The target is a P27 family phage terminase small subunit from Thioalkalivibrio thiocyanodenitrificans.

Target sequence: MKNRFAPPETLAAPEADIFVRLRDDFDIQDAPGLVLLHQLCRAHQLAREAREIVAREGLVVDGKAHPLLATIRDAEKQLAATMRQMNFDVEPLQAVGRPPMVA

Starting antibody Fv, with heavy and light chains each numbered sequentially: VH: EVQLVESGGGLVKPGGSLRLSCAASGFTLSDYYSNWVRQAPGKGLEWVGRIRRKDSGGPTDYAAPVKGRFTISRDDSKNTLYLQMNSLKSEDTAVYYCTTLGYDDETSDRVNYWGQGTLVTVSS VL: QSVLTQPPSVSGAPGQRVTISCTGSSSNSGGDILVYWYQQLPGTAPKLIIYGNNKRPSGVPDRFSASKSGPSASLAITGLQAEDEADYYCQSLDLPSFYEDVFGTGTKVTVL

All structures and binding outcomes here are a model's predictions, and none is measured experimentally.

Predicted binding by the heavy Y33->R + R52->L variant surpasses that of the starting sequence. In CDR-H1, heavy Y33 hydrogen-bonds to the backbone of target D17, whereas arginine forms a salt bridge with that residue, despite lying near the like charge of target R21. In CDR-H2, heavy R52 only grazes target D17, while leucine rests against both it and A13. Either swap could account for the gain, and both enter the parent sequence, the best design so far, on which each new variant is built.

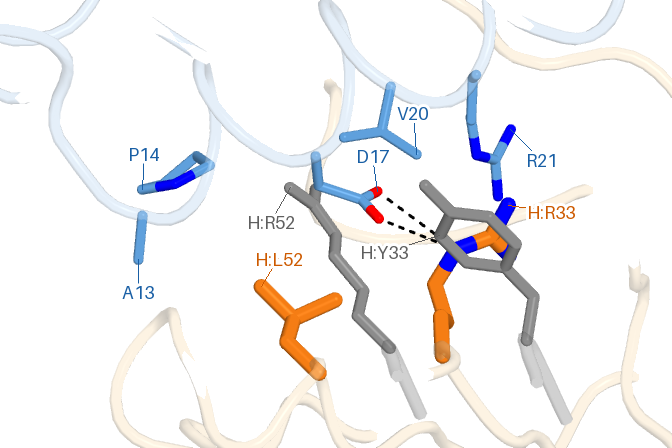
Heavy Y33->R + R52->L near target A13, D17 and R21, with old side chains in gray, new ones in orange and target residues in blue. Here and below, any dashes link polar atoms that lie close in one sampled model; a bond that most other predictions lack is treated as absent in the text.

The predicted outcome of light Y36->L is a loss of binding. This CDR-L1 tyrosine lies against target D25 and hydrogen-bonds to it. Leucine, shorter and without a donor group, merely brushes target R21, so the aspartate's loss of a polar partner is a likely cause. The tyrosine stays.

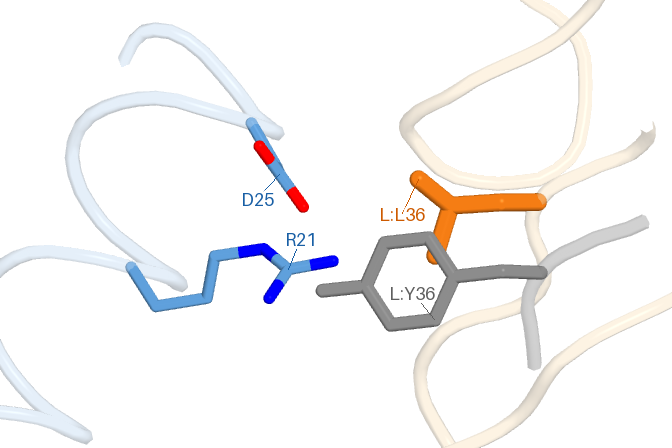
Light Y36->L beside target R21 and D25.

After light N54->L, modelled binding remains comparable. The CDR-L2 asparagine makes only glancing contact with target V90 and E91, while leucine settles against D89, V90 and E91. The added contact brings no evident benefit, and the parent sequence is unchanged.

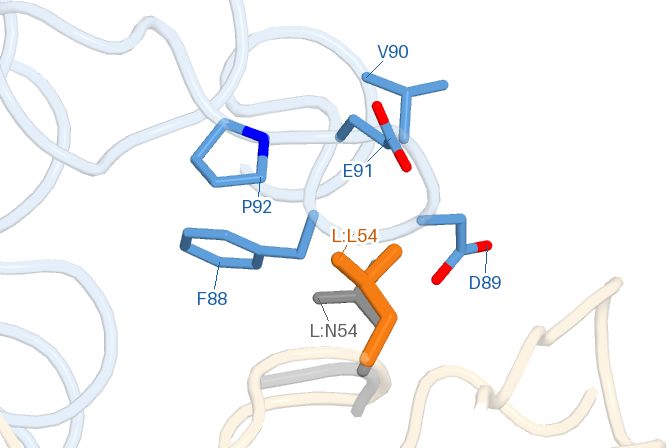
Light N54->L alongside target D89, V90 and E91.

Computed binding by the light I33->V + L95->G variant trails far behind that of the parent sequence. Light I33 in CDR-L1 normally meets target L22 and M83, and light L95 in CDR-L3 meets target I18 and H44. The variant cannot be placed reliably on the target. Both swaps remove nonpolar bulk, and glycine may also loosen its loop, but their effects cannot be separated. Neither is kept.

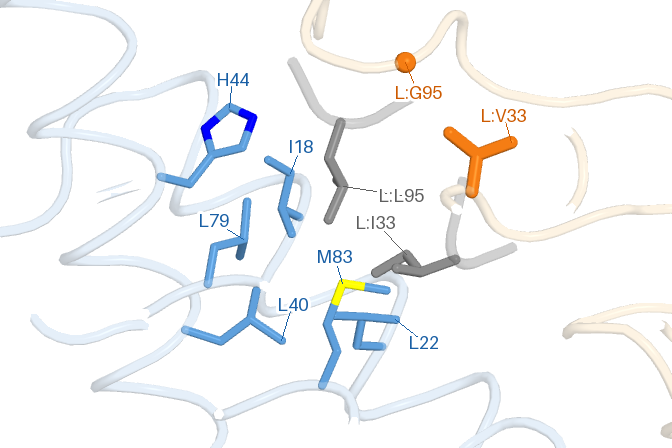
Light I33->V + L95->G overlaid on the parent pose, near target I18, L22, H44 and M83.

The result of light Y36->F is a large predicted loss of binding, with no dependable model of the complex. Phenylalanine keeps the ring and lacks only the hydroxyl that bonds to target D25. Together with the leucine result, this suggests that the position needs that hydrogen bond, although the contacts do not explain why phenylalanine fares worse than leucine. Tyrosine is again retained.

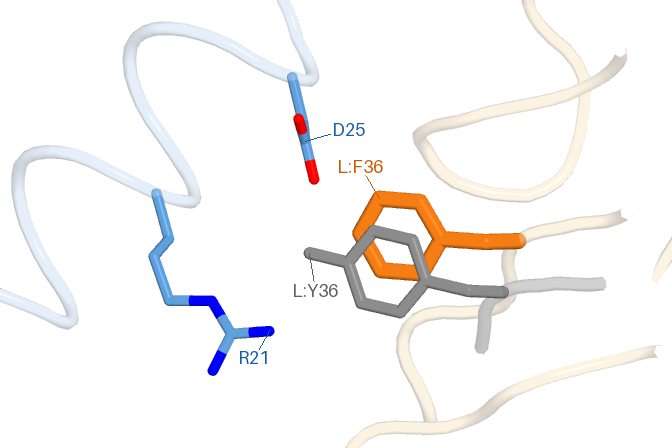
Light Y36->F next to target R21 and D25.

With light F98->Y, predicted binding improves. In CDR-L3, the phenylalanine contacts target I18. Tyrosine preserves that contact, extends to P14 and D17, and hydrogen-bonds to D17. The hydroxyl probably helps by giving the carboxylate another partner at no cost in aromatic surface. This swap joins the parent sequence.

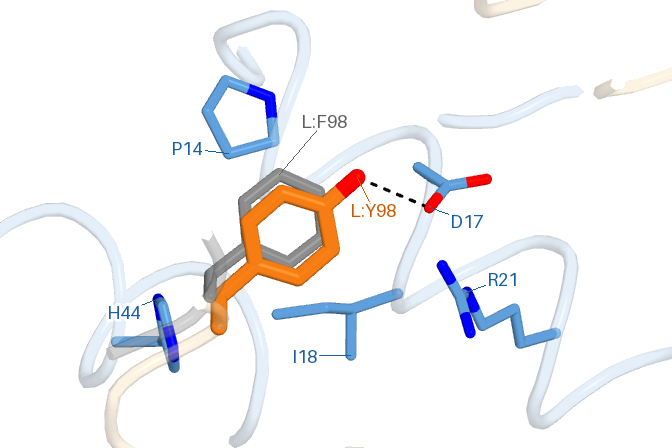
Light F98->Y with target P14, D17 and I18.

The heavy S108->G + R110->I variant is predicted to bind far less well than the parent sequence. In CDR-H3, heavy S108 hydrogen-bonds to target D27, and heavy R110 lies along D24 and D25, forming a salt bridge with the latter. Glycine scarcely reaches target K2, and isoleucine finds no lasting contact. The binder shifts, and heavy Y103 also loses its bond to target D27. Stripping polar partners from this acidic stretch plausibly explains the decline, and the pair is discarded.

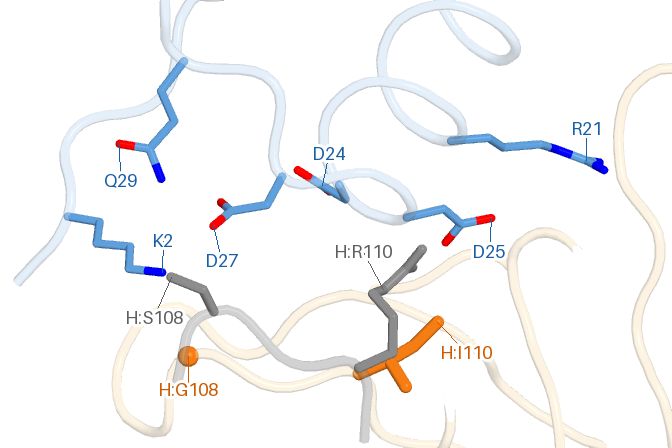
Heavy S108->G + R110->I near target K2, D24, D25 and D27.

The computed outcome of heavy R53->Y is no real change in binding. This CDR-H2 arginine touches target P7 and V20, and tyrosine keeps only the V20 contact. The position seems to supply nonpolar contact with little need for charge. The parent sequence keeps its arginine.

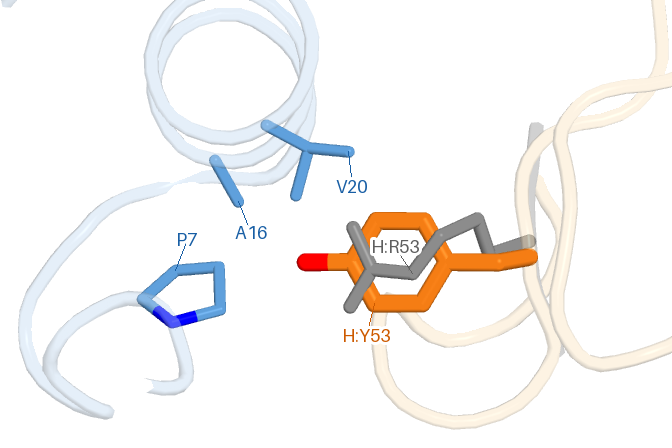
Heavy R53->Y by target P7 and V20.

Following heavy R33->K + D105->G, modelled binding deteriorates sharply. Lysine maintains the salt bridge to target D17 but no longer rests against R21 as arginine does. In CDR-H3, glycine gives up the salt bridge from heavy D105 to target R4, along with a contact to M1. That lost charge pair may matter, but the lysine could contribute too. Both swaps are dropped.

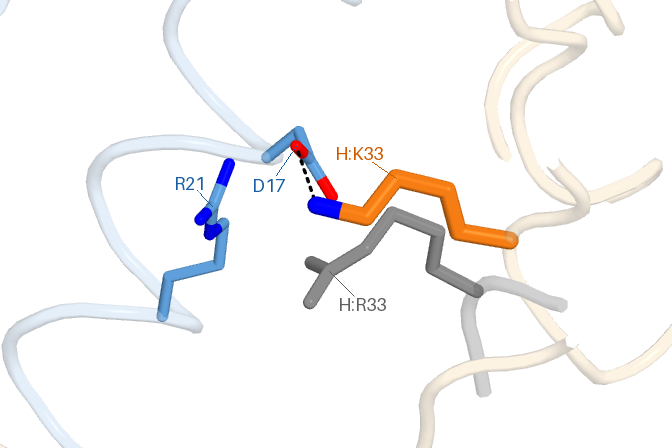
Heavy R33->K beside target D17 and R21.

Predicted binding by the heavy S108->G variant trails that of the parent sequence. The serine's hydrogen bond to target D27 gives way to faint contacts with K2, D24 and D27, and glycine may make the loop more mobile. The loss is smaller than when heavy R110->I accompanies it, implying that the arginine makes its own contribution. The serine remains.

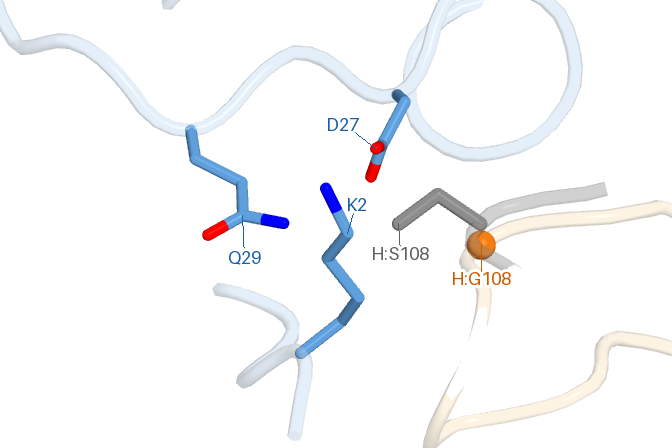
Heavy S108->G with target K2, D27 and Q29.

The modelled outcome of heavy D109->M is weaker binding. This CDR-H3 aspartate only skims target V96, and methionine has no consistent partner, so direct contacts explain little. An indirect effect on loop shape is possible, since the neighboring heavy S108 loses its bond to target D27. The swap is not adopted.

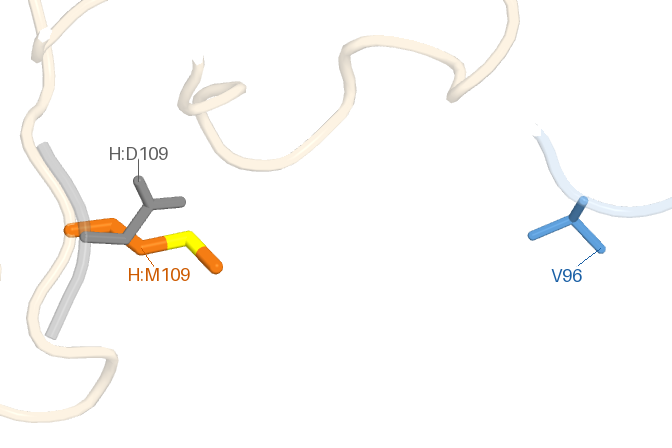
Heavy D109->M and target V96.

After heavy R53->F + S56->H, predicted binding stays much the same. Phenylalanine adds target A16 and D17 to the arginine's contacts with P7 and V20. Histidine, also in CDR-H2, retains the serine's contact with target A13, reaches P7 and A16, and hydrogen-bonds to the P8 backbone. A broader footprint does not translate into a gain here, and the parent sequence stands.

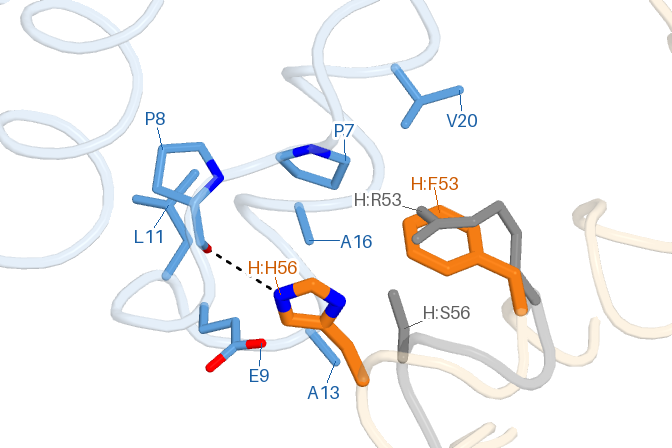
Heavy R53->F + S56->H among target P7, P8, A13, A16 and V20.

Computed binding by the light G52->L + P96->A variant falls well below that of the parent sequence, and its placement is uncertain. Light G52 in CDR-L2 sits at the fringe of target D25 and F26, where leucine might not fit. Light P96 in CDR-L3 contacts target L79 and makes a backbone hydrogen bond to H44, an arrangement its rigid ring may support. Either swap could be responsible, and neither is carried forward.

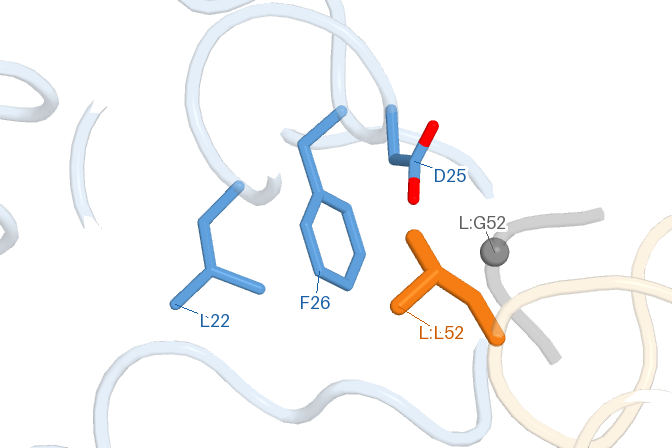
Light G52->L near target L22, D25 and F26.

The outcome of heavy R33->I is a steep drop in predicted binding. Isoleucine cannot reproduce the salt bridge to target D17 and has only marginal contact with D17 and R21. The binder moves, and heavy L52 and S56 leave target A13. A long side chain able to bond with target D17 appears to anchor this region, so arginine is kept.

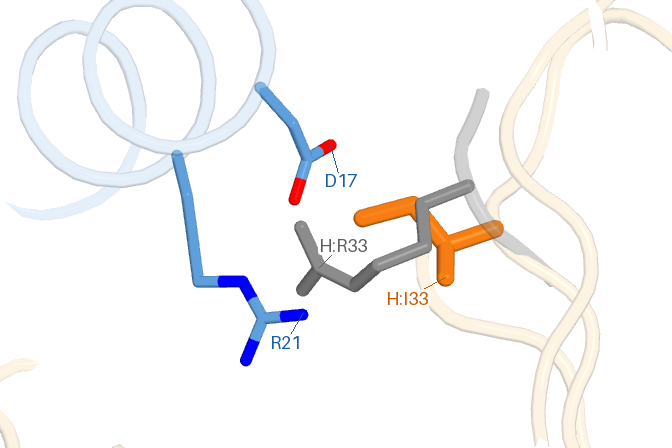
Heavy R33->I facing target D17 and R21.

With heavy S108->N + light G52->R, modelled binding deteriorates greatly, and no trustworthy complex emerges. Asparagine replaces the serine that bonds to target D27, while arginine introduces bulk beside target D25 and F26. Both variants that enlarge light G52 fare badly, consistent with a lack of room, though each carries a second swap. The pair is set aside.

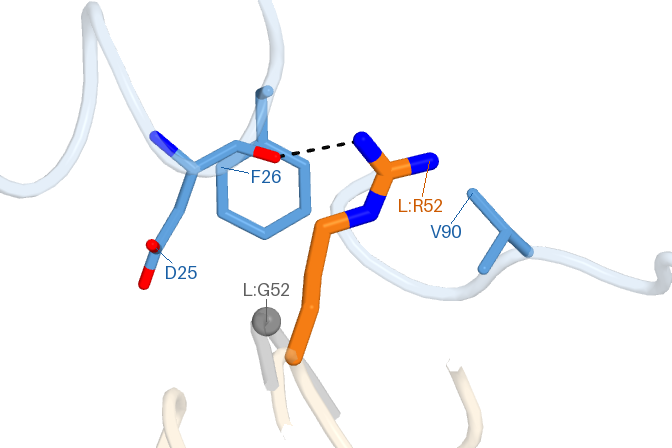
Light G52->R near target D25, F26 and V90.

Predicted binding by the light K55->R + Y99->D variant exceeds that of the parent sequence. In CDR-L2, the lysine touches target D25, F26 and G97 and bonds to the G97 backbone. Arginine instead bonds to the D25 backbone while lying against F26, a setting suited to its flat, donor-rich guanidinium group. Light position 99 in CDR-L3 has no persistent target contact as either tyrosine or aspartate. The contacts point toward the arginine, but an indirect benefit from aspartate cannot be excluded. Both swaps are kept.

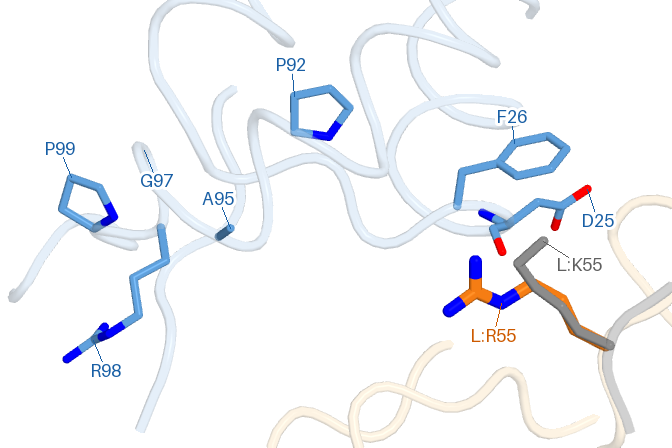
Light K55->R with target D25, F26 and G97.

The best design overall thus combines heavy Y33->R + R52->L with light F98->Y + K55->R + Y99->D. It is predicted to bind far better than the starting sequence, with a confidently modelled interface.

Its sequence is: VH: EVQLVESGGGLVKPGGSLRLSCAASGFTLSDYRSNWVRQAPGKGLEWVGRILRKDSGGPTDYAAPVKGRFTISRDDSKNTLYLQMNSLKSEDTAVYYCTTLGYDDETSDRVNYWGQGTLVTVSS VL: QSVLTQPPSVSGAPGQRVTISCTGSSSNSGGDILVYWYQQLPGTAPKLIIYGNNRRPSGVPDRFSASKSGPSASLAITGLQAEDEADYYCQSLDLPSYDEDVFGTGTKVTVL

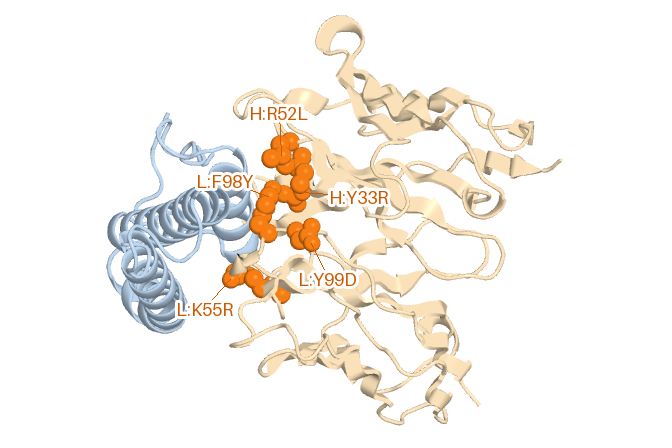
The whole final complex, with the target in pale blue, the binder in pale orange and side chains that differ from the start as orange spheres.

Against this target, the predictions favor well-placed polar partners for its aspartates. Target D17 is best served by arginine at heavy 33 and tyrosine at light 98. Target D25 takes a tyrosine hydroxyl from light 36, a salt bridge from heavy R110 and a backbone hydrogen bond from light R55. Nearby, heavy Y103 bonds to target D27, and serine is preferred to glycine at heavy 108, although in the best design it bonds to target K2. Acidic side chains at heavy 105 and light 101 pair with target R4 and R21, respectively.

Nonpolar contact accompanies these bonds, with heavy L52 against target A13, light L34 against L22 and F26, and light L95 against I18 and M83. Extra contact from heavy 53 and 56 or light 54 brings no predicted gain. The predictions disfavor removing partners of the target's aspartates or replacing heavy D109 with methionine. Less certainly, because these swaps appear only in pairs, they also disfavor enlarging light G52 or trimming light I33, L95 and P96.